The target is Dnd system-associated protein 4 from Halobacteria, or possibly one domain of it: MSTTARRLKTARFDIYRNMVLRTARKNDNVKVTDKNDYPFDTNYELFTAGLVLGFLRDDPRTESEGSYSQDFIQVNRVGGSSENEYREGIEFIYKLIELEHSDEDPDDSELWELALQYADAGVEAINQDISLKDEFDLLAFIDEADQKWEDRLEDVLVDQ

The starting design is a 63-residue minibinder: MVKKIIEYLKEKGEELDDESLYSIPLILQFILIVFKSQYLDEEDYKELKELYDEFIKEVKKKL

Backbone model:
């Protein structure tokens, strides 16, 4: 299923306002002269990074259900064609989620809800890590990913 | 630090098992997104992007 008809949503828009340059400029009327204060340029970047991390950990934020913000931008809005790596990442992880749950015959709304919960969990983790360390600990991420992806993808691929 | 990560991913990719083929593009996508504007200079970004594009071509061959 394509994500072109799906809306990006988050229950943690407060994090997006603090970490995403374009969102801070647009929503808080902040003149940002130092890009180093904002790790991400667009909401798509933070959402996708969160989705990757949340999926890796298999740790969906179930508290997000029913609490999503309406200030978020639709994935398939005009001008999105220049962001191929963001779209490819979302579609790739959505496909992995779909494969993992294929035996349960879930509908697209259930799968997208799970993706939204993964993204929120990952966004919280990224925010917490940056707040504690003043930067994202990339080496710790690589080590965690190296330890977990084999088992995570085995869960996805074995039933196929 | 970034150069060490690039070297690690290249070495891991040489094994070419199915799990590496799928996991490395996801790791690279995360790095490219998270570190794109704040932590990567243009040379490191280009090298990581080329590595990502290489793995995606191999993934497409299996699909």
């Amino acid at each position: 299923m394509s994500t072109t008809a799906r809306r990006l949503k988050t229950a943690r828009f407060d994090i997006y306002r603090n970490m995403v340059l374009r969102t801070a400029r647009k929503n808080d009327n902040v003149k940002v002269t130092d890009k180093n204060d904002y790790p991400f340029d667009t909401n798509y970047e933070l959402f996708t990074a969160g989705l990757v991390l949340g999926f890796l950990r298999d740790d969906p934020r179930t508290e997000s259900e029913g609490s999503y913000s309406q200030d978020f931008i639709q994935v398939n809005r005009v001008g999105g064609s220049s962001e191929n790596e963001y779209r490819e990442g979302i579609e790739f992880i959505y496909k992995l989620i779909e494969l993992e749950h294929s035996d349960e015959d879930p509908d697209d709304s259930e799968l997208w809800e799970l993706a939204l919960q993964y993204a929120d969990a990952g966004v919280e983790a990224i925010n917490q890590d940056i707040s504690l360390k003043d930067e994202f600990d990339l080496l710790a991420f690589i080590d965690e990913a190296d330890q977990k992806w084999e088992d995570r993808l085995e869960d996805v691929l074995v039933d196929q | 630090m970034v150069k060490k990560i690039i070297e690690y991913l290249k070495e891991k990719g040489e094994e070419l098992d199915d799990e590496s083929l799928y996991s490395i593009p996801l790791i690279l996508q995360f790095i490219l997104i998270v570190f794109k504007s704040q932590y990567l200079d243009e040379e490191d970004y280009k090298e990581l992007k080329e590595l990502y594009d290489e793995f995606i071509k191999e993934v497409k061959k299996k699909l």

The site is a largely helical, hydrophobic surface that includes target residues A49, V52, F92, F141 and W149, with acidic residues such as E45, E85 and D146 around it. The binder lays its second helix along this surface, flanked by its first and third. Every structure and binding outcome described here is a computed prediction rather than a measurement.

## Step 1: L26->I and F30->K

In the starting design, binder L26 rests against target F92, I93 and W149, and binder F30 sits among target A49, V52, I126, F136 and F141. The predicted effect of L26->I and F30->K on affinity is detrimental. No reliable pose emerges. Burying a charged lysine among hydrophobic residues is the likely cost, although the isoleucine may contribute. The starting design remains the current lead.

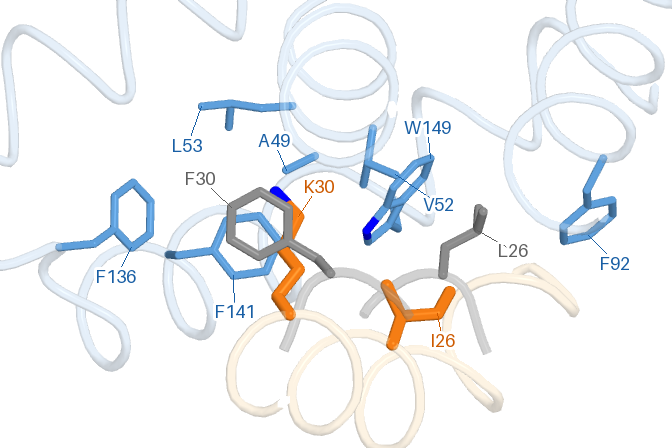
F30->K and L26->I laid onto the earlier pose, with old side chains in gray, new ones in orange and target residues, including V52, F92 and F141, in blue. In every panel, a dashed line is a polar contact in that particular model; the text counts only contacts that most of the models share.

## Step 2: Y39->F and Y52->K

Binder Y39, in a loop, grazes target E135, and binder Y52, on helix 3, grazes target E88. Grafting Y39->F and Y52->K onto the current lead is predicted to loosen its grip. The complex cannot be modeled with confidence, which such light contacts do not explain. Both mutations are dropped.

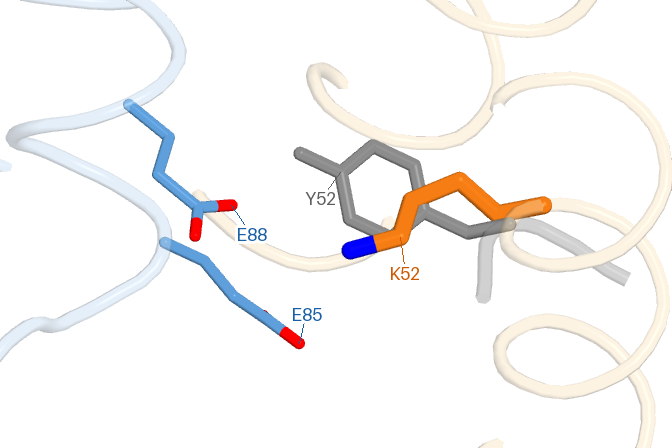
Y52->K near target E85 and E88.

## Step 3: Y8->R and Y52->R

Binder Y8 lies against target I142 and hydrogen-bonds to D146, while binder Y52 only brushes target E88. With Y8->R and Y52->R, predicted binding is roughly preserved. R8 forms a salt bridge with target D143, and R52 forms one with target E85. Arginine suits this acidic rim, but exposed ion pairs may only repay the contacts given up. The current lead stays.

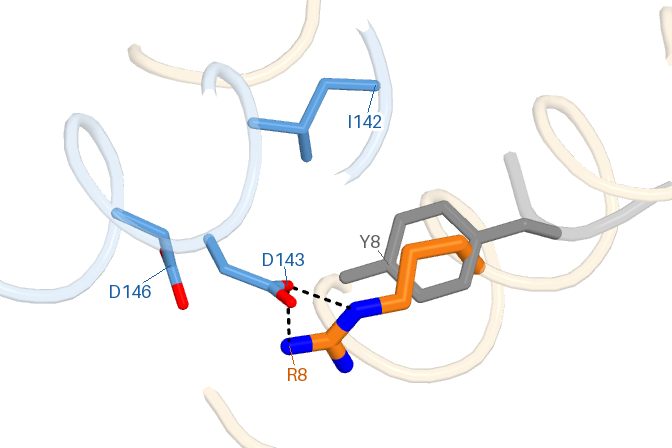
Y8->R with target I142, D143 and D146.

## Step 4: I33->V and V34->E

Binder I33 nestles among target F40, E45, T48 and Y86, and binder V34 also meets F40. The expected effect of I33->V and V34->E on affinity is unfavorable. The binding pose becomes uncertain. Valine probably fills less space at 33, while glutamate puts a charge beside an aromatic ring; either could be responsible. Neither is kept.

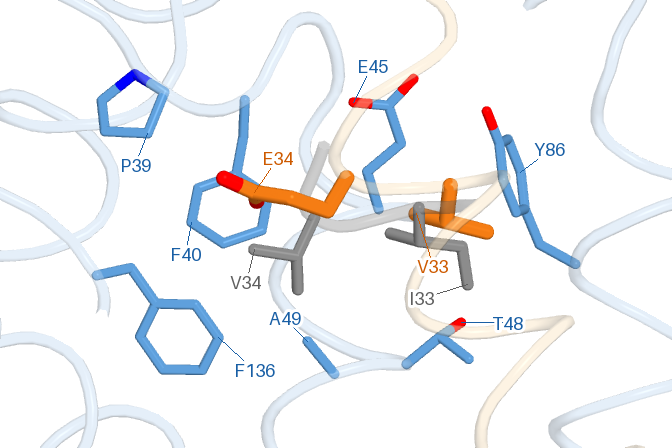
I33->V and V34->E with target F40, T48, Y86 and F136.

## Step 5: I27->V and I56->L

Binder I27 contacts target A145 and W149, whereas binder I56, on helix 3, has no lasting contact with the target. Adding I27->V and I56->L is predicted to tighten the current lead's grip. V27 now meets target F141 and W149, binder L56 reaches target F92, and binder F30 adds target L53. The smaller valine may let helix 2 settle as the leucine extends the hydrophobic interface. The pair is carried forward.

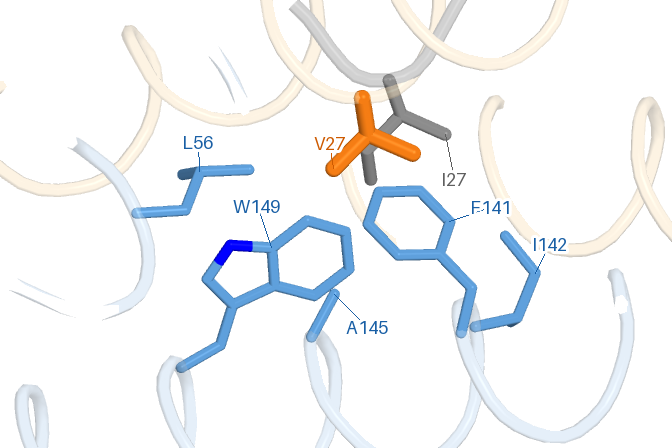
I27->V with target F141, A145 and W149.

## Step 6: K36->V and K49->R

Binder K36 makes a salt bridge with target E45, and binder K49 just reaches target E85. In the K36->V, K49->R mutant, predicted binding is greatly diminished. No convincing complex forms in the model. Arginine retains the charge at 49, so losing the E45 salt bridge is the more plausible cause. Both lysines stay.

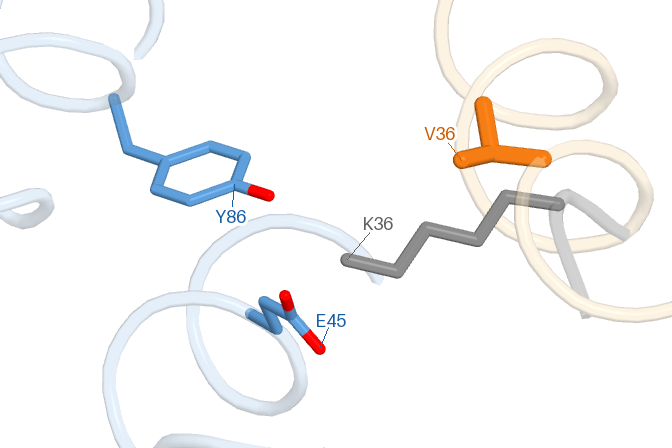
K36->V laid onto the earlier pose, beside target E45 and Y86.

## Step 7: P25->A and K49->L

Binder P25, in helix 2, leans on target F92, while binder K49 lies at the edge of target E85. The computed effect of P25->A and K49->L on affinity is strongly detrimental. The model finds no dependable pose. Proline may shape the helix against the aromatic ring, but both failed replacements of K49 also leave that lysine under suspicion. The current lead is unchanged.

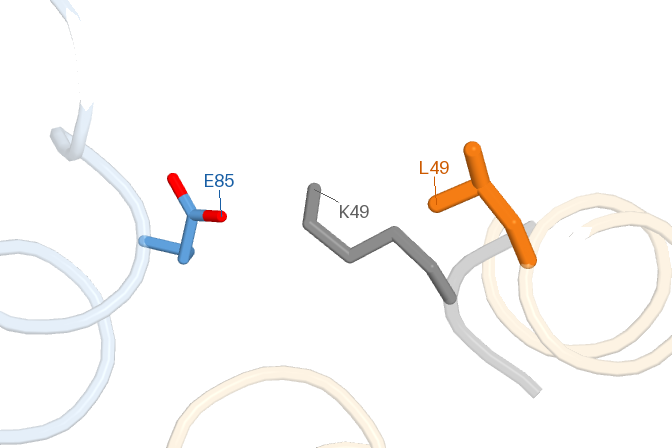
K49->L beside target E85.

## Step 8: L9->E and Y22->F

Binder L9 skims target W149, and binder Y22 lies against target F92 and L96. Introducing L9->E and Y22->F is expected to weaken the current lead's hold. E9 makes no stable contact, F22 moves to target L157, and binder Y8 loses its hydrogen bond to target D146. A charge at 9 may disturb the seating of helix 1, though the shift at 22 could also matter. The pair is discarded.

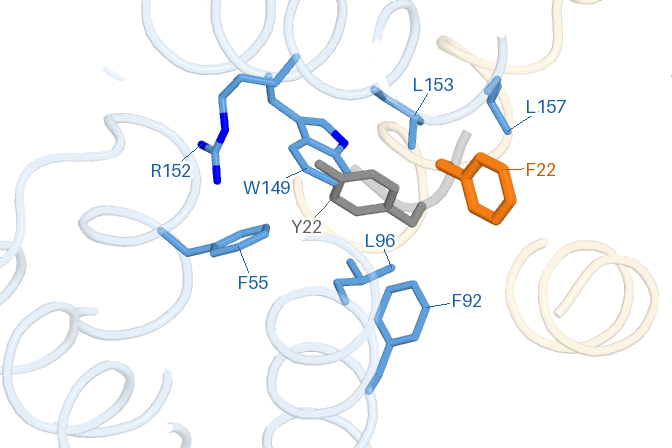
Y22->F with target F92, L96 and L157.

## Step 9: L9->I and L56->F

Binder L9 touches target W149 only lightly, and binder L56 rests on target F92. The L9->I, L56->F mutant has about the same predicted binding. I9 makes no persistent contact, while F56 spans target E88 and F92. Both positions remain hydrophobic, which probably explains the tolerance. The current lead keeps its leucines.

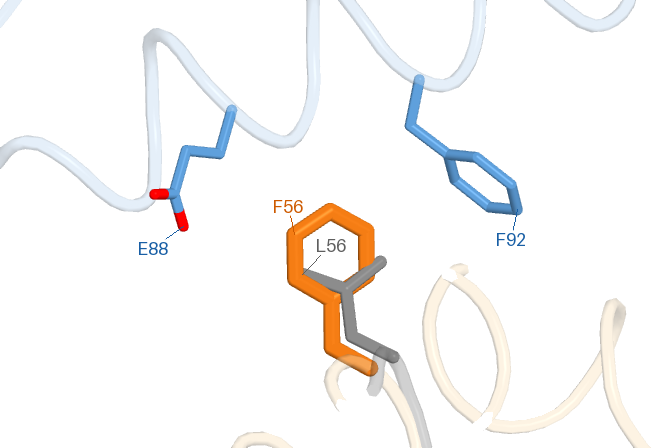
L56->F with target E88 and F92.

## Step 10: L63->M

Binder L63, the last residue of the chain, contacts target F92. The modeled effect of L63->M on affinity is harmful. M63 keeps F92 and adds target K95, but binder F30 loses target L53. A longer reach at the edge may come at the expense of the central fit, although the contacts do not settle this. Leucine is retained.

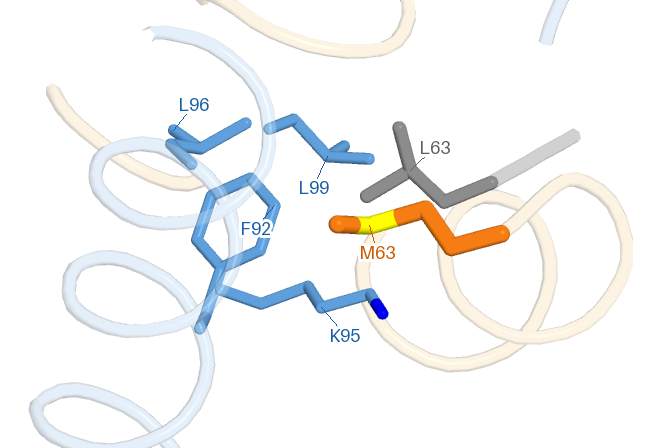
L63->M with target F92, K95 and L96.

## Step 11: Y22->L and L26->A

Binder Y22 covers target F92 and L96, and binder L26 presses against target V52, F55, L56, F92 and I93. Grafting on Y22->L and L26->A is predicted to strengthen the grip greatly. L22 keeps L96, while A26 only grazes its neighbors. Binder I31 gains target F141, and binder E19 forms a salt bridge with target R152, despite also nearing target E100.

Removing bulk probably lets helix 2 seat better, though the two mutations cannot be credited separately. This variant becomes the current lead.

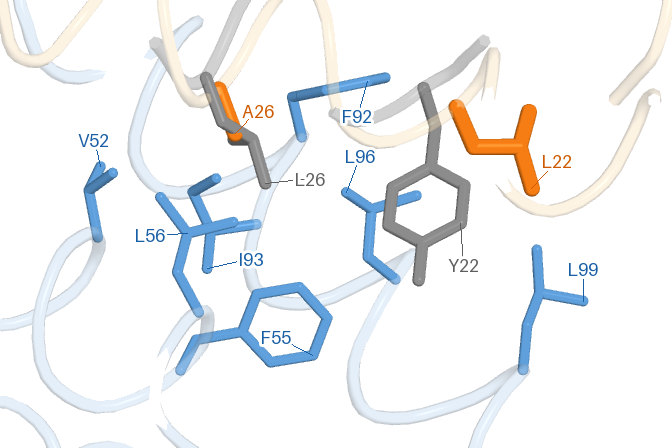
L26->A and Y22->L with target V52, L56, F92 and L96.

## Step 12: K4->R and E19->S

Binder K4 has no regular target partner, while binder E19 pairs with target R152 and lies near the like charge of E100. With K4->R and E19->S, predicted binding falls sharply. R4 still finds no partner, S19 lies against target E150, and binder Y8, L9 and K12 all lose target W149. The missing salt bridge may let this end of the binder slip. Neither mutation is adopted.

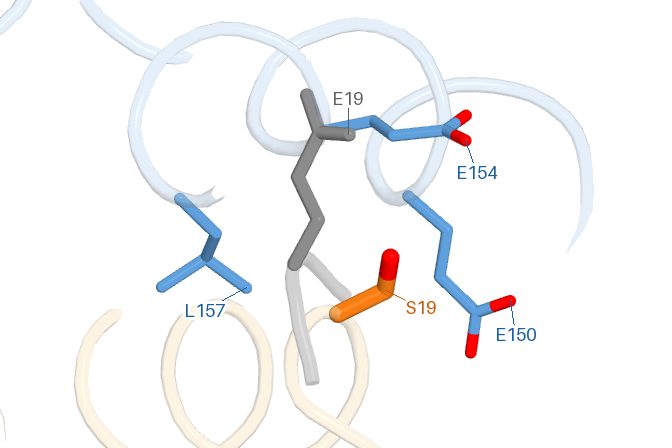
E19->S, with the old binder laid onto the new pose, near target E150, E154 and L157.

## Step 13: V34->G and S37->A

Binder V34 now sits against target F136, and binder S37 brushes target P39. The predicted effect of V34->G and S37->A on affinity is severely detrimental. The mutant has no well-defined pose. Glycine removes a hydrophobic side chain and tends to destabilize helices, making it the likelier culprit. The current lead stands.

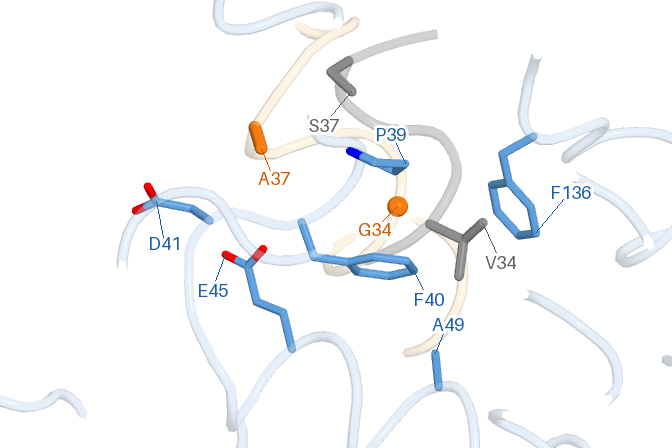
V34->G and S37->A with target P39, F40 and F136.

## Step 14: S37->A

Binder S37, near the end of helix 2, makes only glancing contact with target P39. On its own, S37->A is predicted to improve the current lead's grip. A37 fits against target P39 and F40, and binder F30 and V34 both gain target L138. Alanine favors helices and probably suits this nonpolar patch better than serine. The mutation is kept, and its success points to V34->G as the problem in step 13.

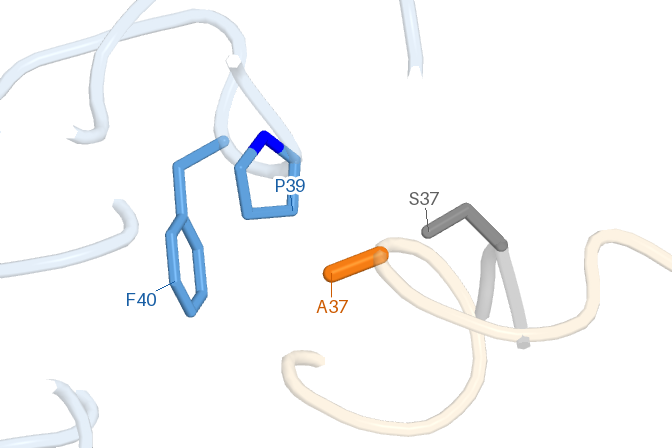
S37->A with target P39 and F40.

## Step 15: I33->V and V34->G

Binder I33 is surrounded by target F40, E45, T48, A49 and Y86, and binder V34 contacts target F136 and L138. In the I33->V, V34->G mutant, expected binding is much reduced. No trustworthy pose is found. Trimming both residues probably leaves the interface underfilled, in keeping with steps 4 and 13, although I33->V has not been tested alone. Both original residues stay.

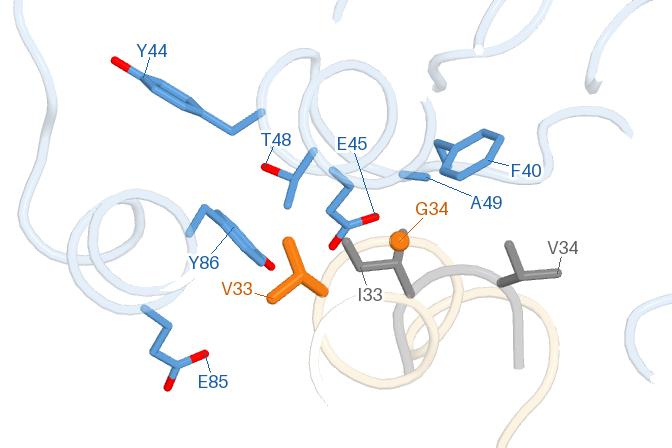
I33->V and V34->G with target F40, T48, A49 and Y86.

## Step 16: Q29->Y and Y39->F

Binder Q29 lies against target T48 and G89, and binder Y39 now hydrogen-bonds to target E135. The computed effect of Q29->Y and Y39->F on affinity is strongly negative. The model cannot place the binder with confidence. Tyrosine may be too bulky beside G89, and phenylalanine lacks the hydroxyl needed for the bond to E135. Y39->F also featured in the loss at step 2. The pair is dropped.

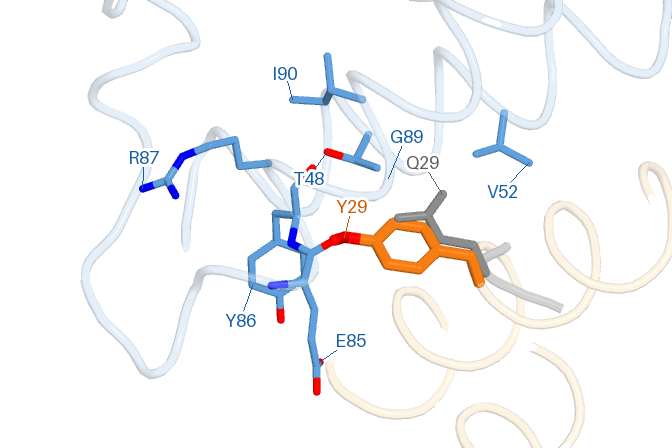
Q29->Y with target T48, Y86 and G89.

## Step 17: F30->Y and A37->L

Binder F30 fills a pocket formed by target A49, V52, L53, I126, F136, L138 and F141, while binder A37 meets target P39 and F40. Placing F30->Y and A37->L on the current lead is predicted to loosen its grip markedly. Y30 retains only A49, I126 and F141, whereas L37 keeps both partners. The pocket probably accommodates a hydroxyl poorly, though leucine's bulk could also displace the helix. Neither is carried forward.

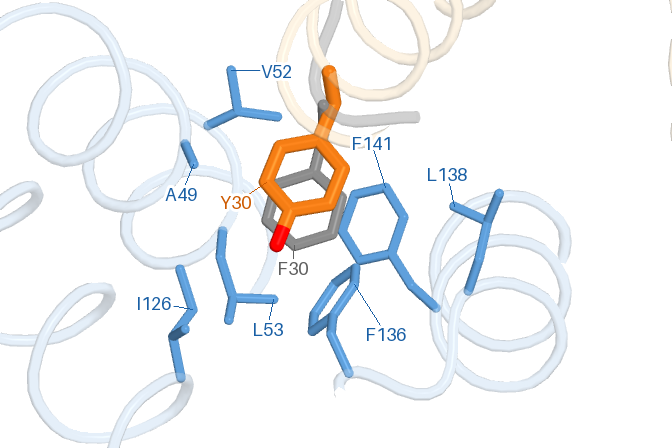
F30->Y with target A49, V52, L53, I126 and F141.

## Step 18: E19->S

Binder E19 forms its salt bridge with target R152, close to the negative charge of target E100. In the single mutant E19->S, predicted binding is greatly diminished. S19 lies against target L157, binder Y8 and K12 lose target W149, and binder S23 loses its hydrogen bond to that tryptophan. This mutation alone produces a loss as broad in outline as that of step 12, suggesting that the salt bridge positions the binder and outweighs repulsion from E100. Glutamate stays.

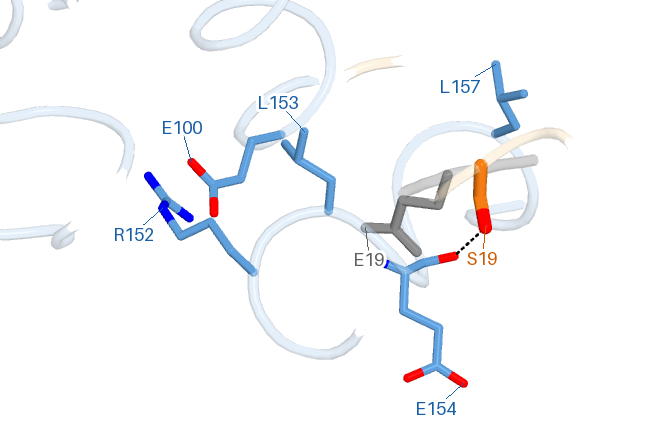
E19->S near target E100, R152 and L157.

## The final design

The best design is the current lead from step 14. It carries Y22->L, L26->A, I27->V, S37->A and I56->L, has a confidently modeled interface, and is predicted to bind far better than the starting design.

Its sequence is: MVKKIIEYLKEKGEELDDESLLSIPAVLQFILIVFKAQYLDEEDYKELKELYDEFLKEVKKKL

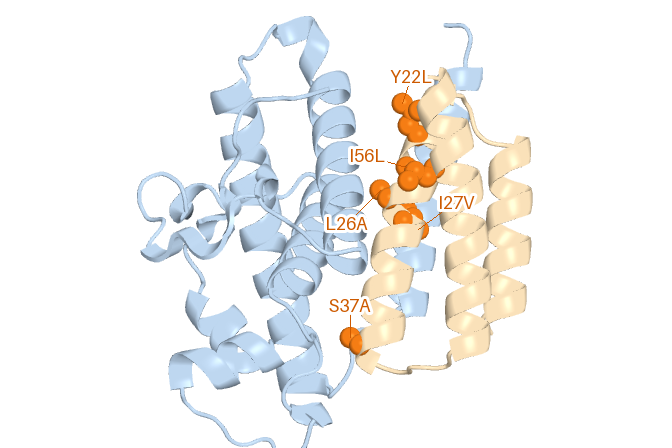
The final complex, with the target in pale blue, the binder in pale orange and side chains that differ from the start as orange spheres.

The predictions favor a closely fitted hydrophobic face on binder helix 2. Phenylalanine at 30 fills the central pocket, with I33 against target F40 and Y86 and V34 against target F136 and L138. Around these, modest nonpolar side chains are preferred: leucine at 22 together with alanine at 26, valine at 27 together with leucine at 56, and alanine at 37. Binder P25, L56 and L63 cover target F92, while Y8, L9 and K12 gather around target W149.

At the rim, the best-supported requirement is glutamate at binder position 19, opposite target R152. The pairings of binder K36 with target E45 and binder Y39 with target E135 also appear worth keeping, though the evidence comes from double mutants. The models argue against charged or polar groups at 30, glycine or glutamate at 34, and methionine at 63, and they suggest caution with added bulk at 29. Extra salt bridges from positions 8 and 52 bring no predicted gain.